# Side-chain choices in a minibinder against a PadR regulator

The target is a PadR N-terminal domain-containing transcription regulator from Bacillales.

Target sequence: MEVNPQFKKGVLELCCLFLIQKKDCYGYELANQVSKYIEVAEGAIYPVLRRLVKEEYCSTYLVESNEGPSRKYYQLSVKGEIYLNELISEWNNFTDSVAKLLTEGGSRK

Starting binder, 87 residues: MTKEDKKEFKKALRKARKLAAAEIENEDDLDQVNDFLLHIIEKGENLVRMVKKLYNIIKSAYKKEGLEISDEIKSLFAKALKLAKKN

In silico complex, binder last:
Amino acid sequence: MEVNPQFKKGVLELCCLFLIQKKDCYGYELANQVSKYIEVAEGAIYPVLRRLVKEEYCSTYLVESNEGPSRKYYQLSVKGEIYLNELISEWNNFTDSVAKLLTEGGSRK
Amino acid sequence: MTKEDKKEFKKALRKARKLAAAEIENEDDLDQVNDFLLHIIEKGENLVRMVKKLYNIIKSAYKKEGLEISDEIKSLFAKALKLAKKN
């Protein structure tokens, strides 16, 4: 059964911001890390990253390479850090609520 | 691969990227192409598989924009693939 695309995009935002909080990352690195846990197409994270930059949750900088094009790194902004904390809280509340329903909701007490 | 083969391999892929970047307008696709090219050059692992994958990334980007990959880009990938197979 295919996961709803909008749900998947919101989860990818959370995952990307969480990883970027740990250190500045580039896109392929993020795709690799996320794919260890969640099945995603390799290119699926790039539109997510572009949106995070557009909304100013991340900023970018280029690192020159002697052997190819510059590499684009994503850095968490102060606004992005606040948003990440909100996303984590919302995720925890949502998953806790669902878990309660699945374990308790059939009970008549 | 010899030192000269590695140099020609990287040169072919860089040129293919440069040609593709002149025609592809989608920023997400360009970011993916650049990241993957650098991965190939920096890691140097599974070169045959990685070169084929980069080609498919570029081909997909062209298709999204209604464009056809030029014969020059195809030739550069054929050269890179031939060099990768020497390992």

The site on the target has a helical part, including Tyr28, Glu42, Tyr46 and Arg50, with Tyr26 in an adjoining loop. Beside it, a loop bearing Glu67, Gly68 and Pro69 leads into a strand with Arg71 and Lys72. The binder lays its second helix across the site, flanked by its first and third. All structures and binding effects here are predicted by computation, and none is measured.

## 1. Arg14 to Ile

Arg14, in the binder's first helix, hydrogen-bonds to the backbone of target Glu67. Replacing it with Ile is computed to be favorable, and this variant becomes the best design so far.

Ile14 rests against target Glu67 and Gly68, while binder Leu38 loses touch with that glycine. A compact nonpolar side chain may fit this loop better than a long, flexible one.

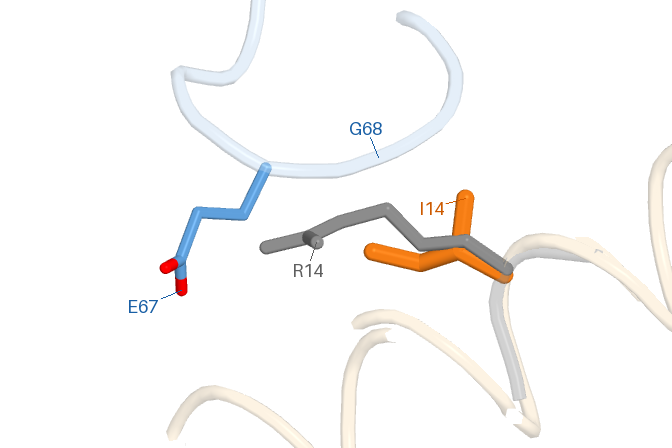
Arg14 to Ile beside target Glu67 and Gly68, with the old side chain gray, the new one orange and target residues blue. These views use one predicted model apiece and draw its polar contacts as dashes; the text counts only contacts that most of the models share.

## 2. Phe36 to Ser and Leu38 to Trp

In the second helix, Phe36 contacts target Tyr28, and Leu38 lies against target Pro69 and Arg71. Substituting Ser and Trp is expected to reduce affinity greatly, so neither is kept.

Ser36 hardly reaches the tyrosine, and Trp38 exchanges target Pro69 for Tyr26. Lost nonpolar contact at 36, excess bulk at 38, or both could be responsible.

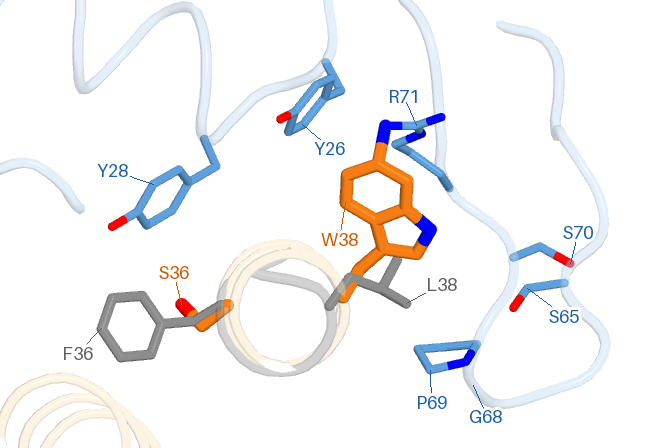
Phe36 to Ser and Leu38 to Trp, with target Tyr26, Tyr28, Pro69 and Arg71.

## 3. Asp28 to Arg

Binder Asp28, early in the second helix, sits against target Tyr46 and Pro47 and forms a salt bridge with Arg50. Arg here is computed to be strongly unfavorable, and Asp stays.

The variant has no reliably predicted binding position. A likely cause is that a longer, positive side chain now faces the target's positive Arg50.

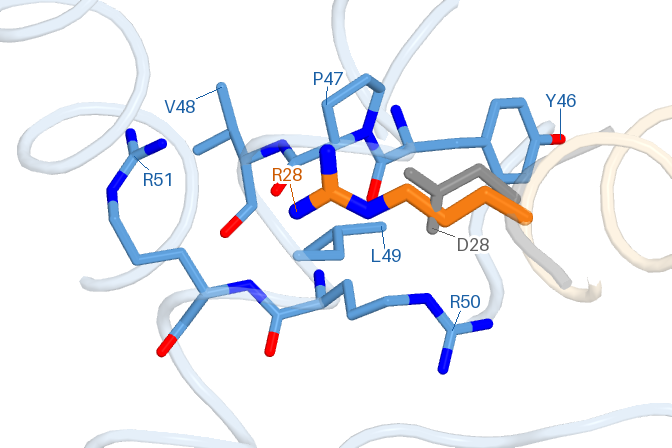
Asp28 to Arg, overlaid on the earlier design's pose, near target Tyr46, Pro47 and Arg50.

## 4. Arg17 to Leu and Glu27 to Gln

Arg17 in the first helix contacts target Pro69, while Glu27 in the second only grazes target Arg50. The move to Leu and Gln is expected to reduce affinity and is dropped.

Leu17 still meets the proline, and Gln27 brushes target Lys72. Binder Ile14 loses target Glu67, but contacts form elsewhere, leaving no clear explanation.

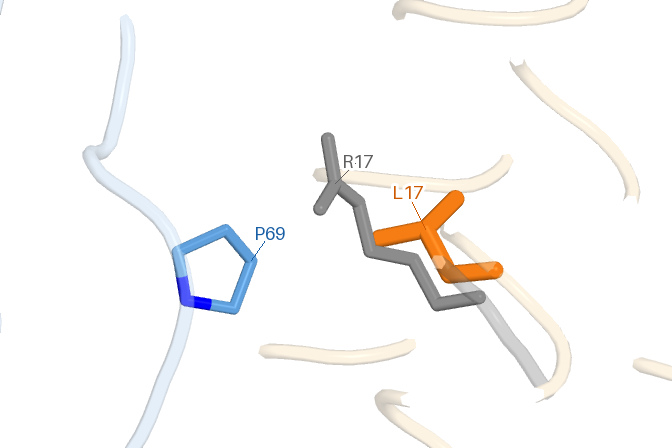
Arg17 to Leu beside target Pro69.

## 5. Asp35 to Trp and Phe36 to Trp

Asp35, midway along the second helix, hydrogen-bonds to target Tyr46 and to the backbone of target Gly27 and Tyr28. Binder Phe36 also touches Tyr28. Trp at both positions is computed to be highly unfavorable and is not retained.

The complex cannot be modelled with confidence. Trp probably fails to replace the carboxylate as a hydrogen-bond acceptor, and two large rings may crowd the site.

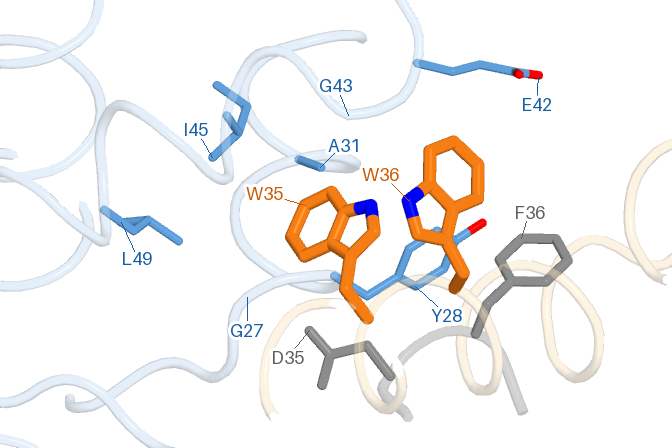
Asp35 to Trp and Phe36 to Trp, with target Gly27, Tyr28 and Glu42.

## 6. Asn34 to Phe and Asp35 to Met

Binder Asn34 leans on target Pro69, and its neighbor Asp35 bonds to target Gly27, Tyr28 and Tyr46. With Phe and Met in their places, a large reduction in affinity is expected, and the variant is set aside.

No dependable arrangement emerges. Met is flexible but lacks a carboxylate, suggesting that lost polar bonds matter, although Phe34 may contribute.

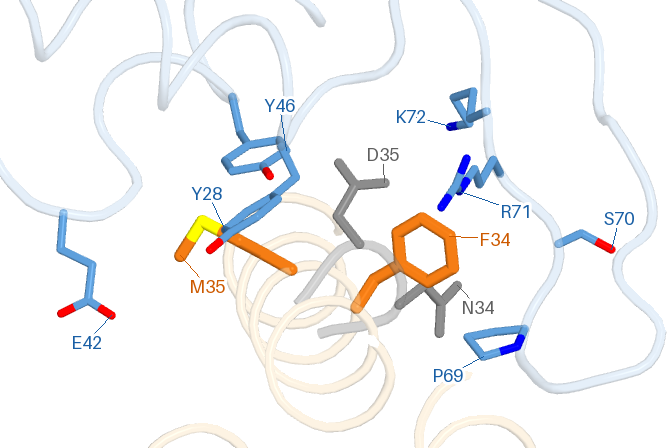
Asn34 to Phe and Asp35 to Met, with target Tyr28, Tyr46 and Pro69.

## 7. Leu37 to His and Glu42 to Tyr

Further along the second helix, Leu37 contacts target Pro69, and binder Glu42 forms a salt bridge with target Arg71. The His and Tyr pair is computed to be very unfavorable and is discarded.

His37 only skims the target loop, and Tyr42 trades the salt bridge for a hydrogen bond to target Ser65. That bond seems too little to repay the lost packing and charge pairing.

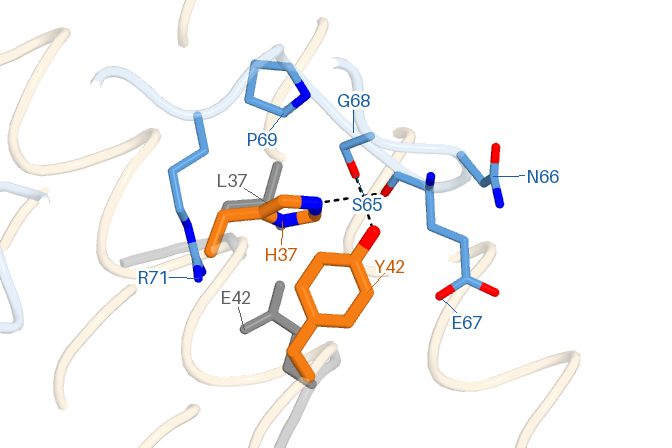
Leu37 to His and Glu42 to Tyr, with target Ser65, Pro69 and Arg71.

## 8. Lys10 to Asn and Gln32 to Tyr

Lys10 in the first helix makes a salt bridge with target Glu67, and Gln32 in the second touches target Tyr46. Together, Asn10 and Tyr32 are expected to enhance affinity, and both join Ile14 in the best design so far.

Asn10 hydrogen-bonds to the same glutamate. Tyr32 spreads over target Tyr28, Glu42, Gly43 and Tyr46 and hydrogen-bonds to that Glu42. Its broader coverage is a plausible reason, though this variant cannot separate the substitutions.

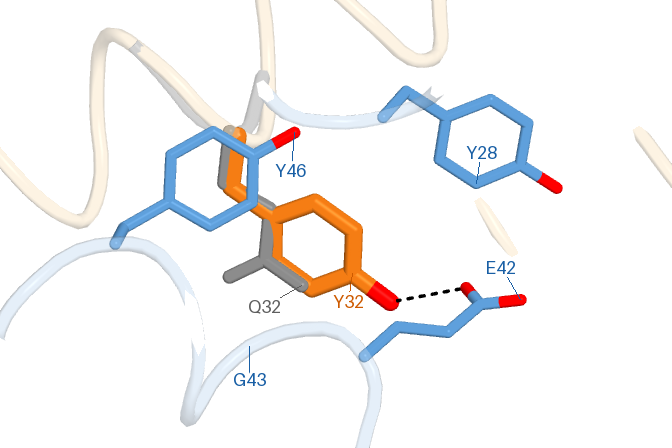
Gln32 to Tyr among target Tyr28, Glu42, Gly43 and Tyr46.

## 9. His39 to Asp

His39 in the second helix rests on target Tyr28. Changing it to Asp is computed to be about neutral, so His stays.

Asp39 keeps that contact, hydrogen-bonds to target Tyr26 and forms a salt bridge with target Arg71, which now also pairs with binder Asp35. The cost of stripping water from charged groups may offset these additions.

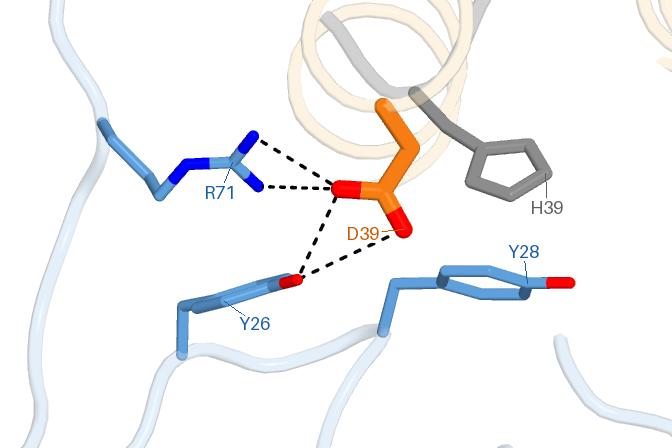
His39 to Asp beside target Tyr26, Tyr28 and Arg71.

## 10. Arg17 to Thr and Leu38 to Phe

Binder Arg17 and Leu38 both touch target Pro69, and Leu38 also meets target Arg71. Introducing Thr and Phe is expected to reduce affinity, and neither goes forward.

Thr17 makes no lasting contact, Phe38 shifts from the proline to target Tyr26, and binder Glu42 loses its salt bridge. Uncovering the proline may account for part of the cost.

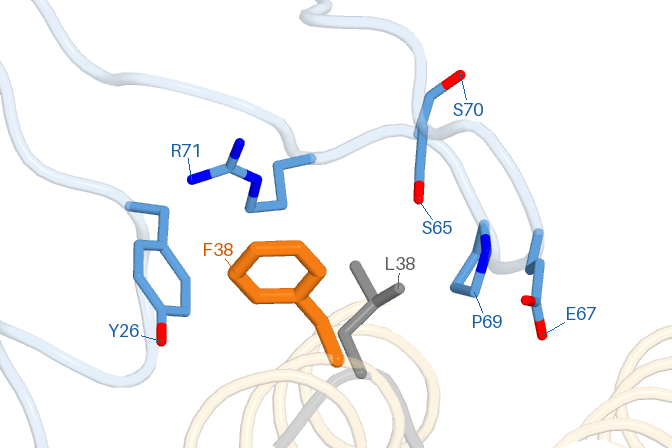
Leu38 to Phe with target Tyr26, Pro69 and Arg71.

## 11. Glu27 to Asp and Phe36 to Trp

In the best design so far, Glu27 forms a salt bridge with target Arg50, and Phe36 contacts target Tyr28. The Asp and Trp variant is computed to be unfavorable and is left behind.

Asp27, apparently too short, loses the bridge. Trp36 still meets the tyrosine but gains no new partner for its size. Either could explain the result.

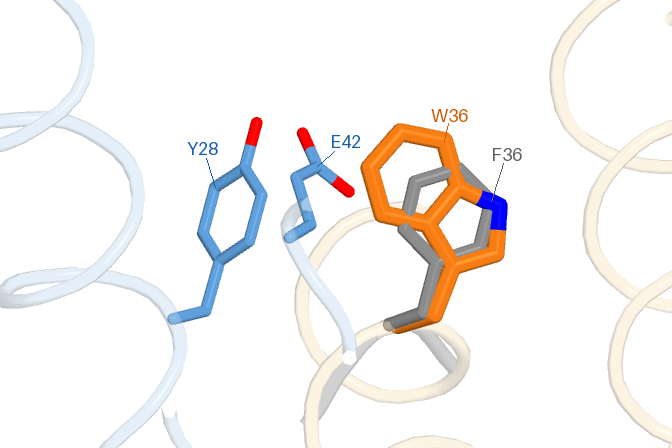
Phe36 to Trp near target Tyr28 and Glu42.

## 12. Phe36 to Val and His39 to Asp

Binder Phe36 and His39 both lie against target Tyr28. Replacing them with Val and Asp is expected to enhance affinity, and both are carried forward.

Val36 keeps the tyrosine contact, while binder Asp39 and Asp35 again engage target Tyr26 and Arg71. Since Asp39 alone is neutral, the gain appears to need Val36, by itself or in cooperation. A smaller nonpolar neighbor may let the aspartates settle more comfortably.

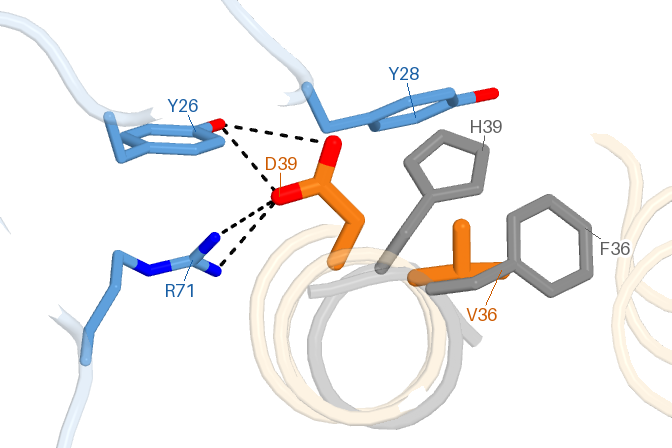
Phe36 to Val and His39 to Asp, with target Tyr26, Tyr28 and Arg71.

## 13. Asn10 to Lys

Binder Asn10 hydrogen-bonds to target Glu67. Returning to Lys is expected to leave affinity about unchanged, and Asn remains.

Lys10 restores the salt bridge, so either polar interaction seems adequate. This points to Tyr32 as the likelier source of the gain in variant 8.

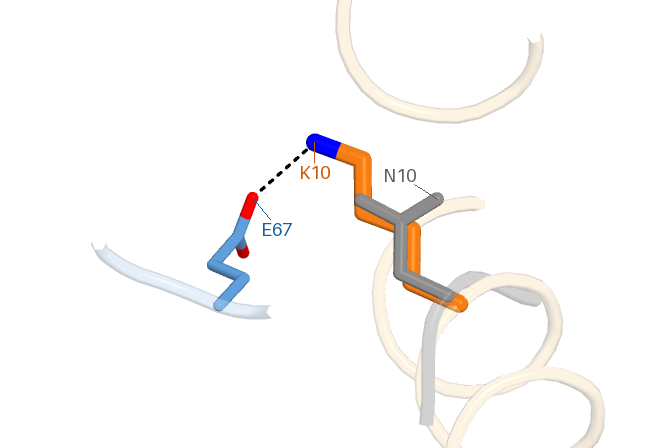
Asn10 to Lys beside target Glu67.

## 14. Asn34 to Pro and Lys43 to Phe

In the second helix, Asn34 touches target Pro69, and Lys43 hydrogen-bonds to target Tyr26. Pro with Phe is computed to be strongly unfavorable, and neither is adopted.

The binder's placement becomes uncertain. Proline lacks a backbone amide hydrogen and may distort this helix, while Phe cannot make the lysine's hydrogen bond.

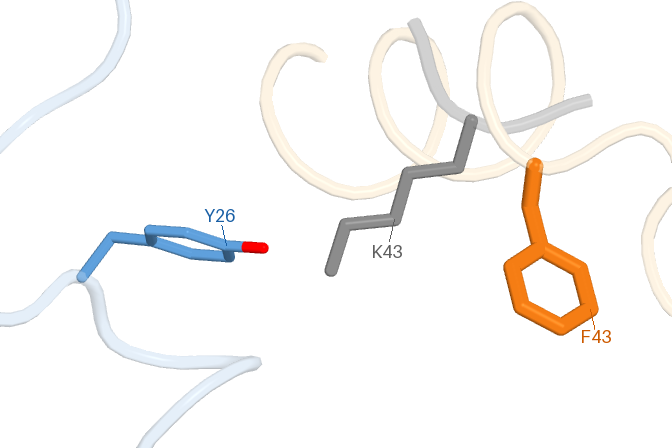
Lys43 to Phe, overlaid on the earlier design's pose, beside target Tyr26.

## 15. Asp35 to Gln and Leu38 to Tyr

Binder Asp35 now bonds to target Gly27, Tyr28, Tyr46 and Arg71, while binder Leu38 contacts target Pro69 and Arg71. Substituting Gln and Tyr is expected to reduce affinity sharply, so both are dropped.

No trustworthy model of the complex results. Gln is polar but longer and uncharged, so it may miss the aspartate's partners, and Tyr38 may be too bulky.

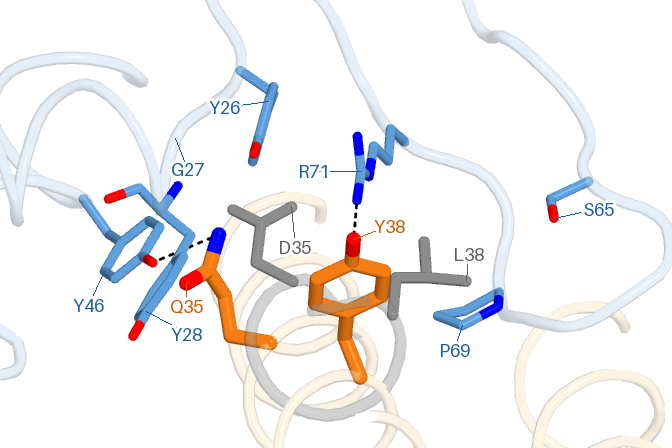
Asp35 to Gln and Leu38 to Tyr, with target Tyr28, Tyr46, Pro69 and Arg71.

## 16. Asn10 to Lys and Ile69 to Val

Binder Asn10 bonds to target Glu67, whereas Ile69, in a binder loop, has no persistent target contact. The computed effect of Lys and Val is roughly neutral, and the best design so far stands.

Lys10 again forms its salt bridge, and Val69 stays off the interface, where trimming a methyl group probably matters little.

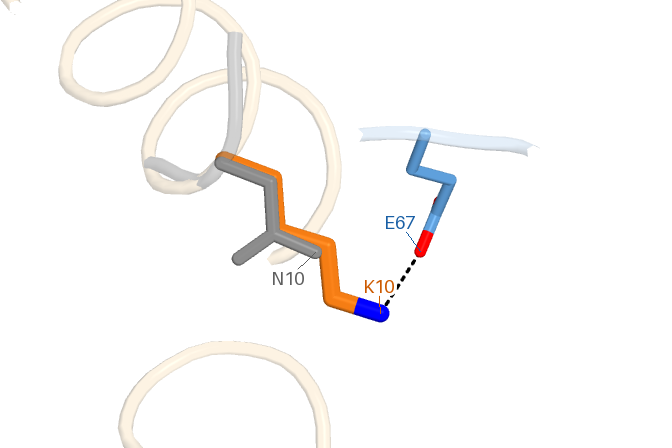
Asn10 to Lys next to target Glu67.

## 17. Asp35 to Met and Leu38 to Glu

Binder Asp35 bonds to the target backbone, Tyr46 and Arg71, and binder Leu38 covers target Pro69 and Arg71. Met and Glu here are computed to be highly unfavorable and are not kept.

The bound arrangement is unresolved. A carboxylate at 38 apparently cannot make up for one removed from 35, and it also sacrifices a nonpolar side chain.

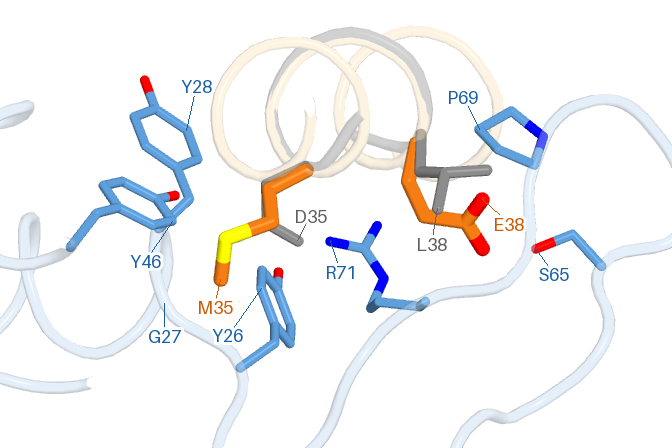
Asp35 to Met and Leu38 to Glu, overlaid on the earlier design's pose, with target Tyr28, Tyr46, Pro69 and Arg71.

## 18. Tyr32 to Leu

Binder Tyr32 contacts target Tyr28, Gly43 and Tyr46 and hydrogen-bonds to target Glu42. Little change in affinity is expected with Leu, and Tyr is retained.

Leu32 touches only the target tyrosines. Nonpolar contact with those rings may therefore matter more than the hydrogen bond.

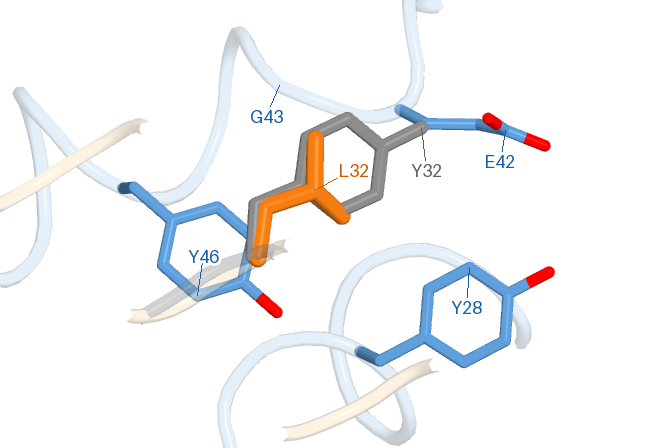
Tyr32 to Leu among target Tyr28, Glu42, Gly43 and Tyr46.

## The resulting design and what the target wants

The best design overall is variant 12, carrying Lys10 to Asn, Arg14 to Ile, Gln32 to Tyr, Phe36 to Val and His39 to Asp. Together these are expected to enhance affinity greatly over the start, and the interface is predicted with confidence.

Final sequence: MTKEDKKEFNKALIKARKLAAAEIENEDDLDYVNDVLLDIIEKGENLVRMVKKLYNIIKSAYKKEGLEISDEIKSLFAKALKLAKKN

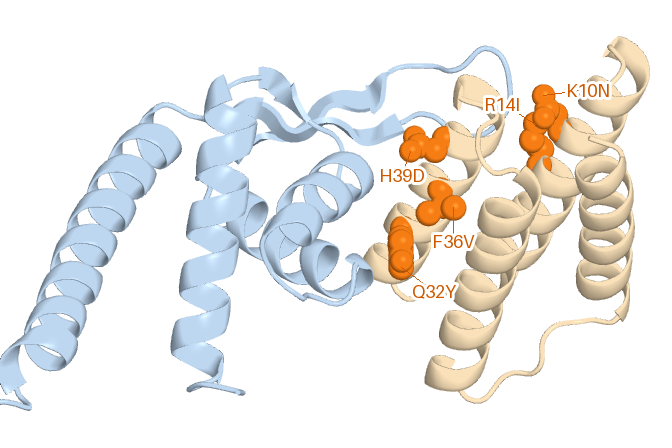
The whole final complex, with the target pale blue, the binder pale orange and side chains that differ from the start as orange spheres.

The predictions favor a second helix with well-placed acids: Asp35 at the backbone of target Gly27 and Tyr28, Asp28 facing target Arg50, and binder Glu42 facing target Arg71. Of these, only Asp28 is tested alone, though every variant replacing Asp35 is computed to be strongly unfavorable.

Around these charges, the predictions favor moderately sized nonpolar side chains: Ile14, Leu37 and Leu38 along the target's Glu67 to Pro69 loop, and Val36, accompanied by Asp39, against target Tyr28. Binder position 32 accepts Tyr or Leu, and position 10 accepts Asn or Lys.

They argue against a positive charge at binder position 28. With less certainty, because the substitutions come in pairs, they also disfavor aromatic rings at 38, Ser or Trp at 36, replacing Arg17, and proline within the second helix.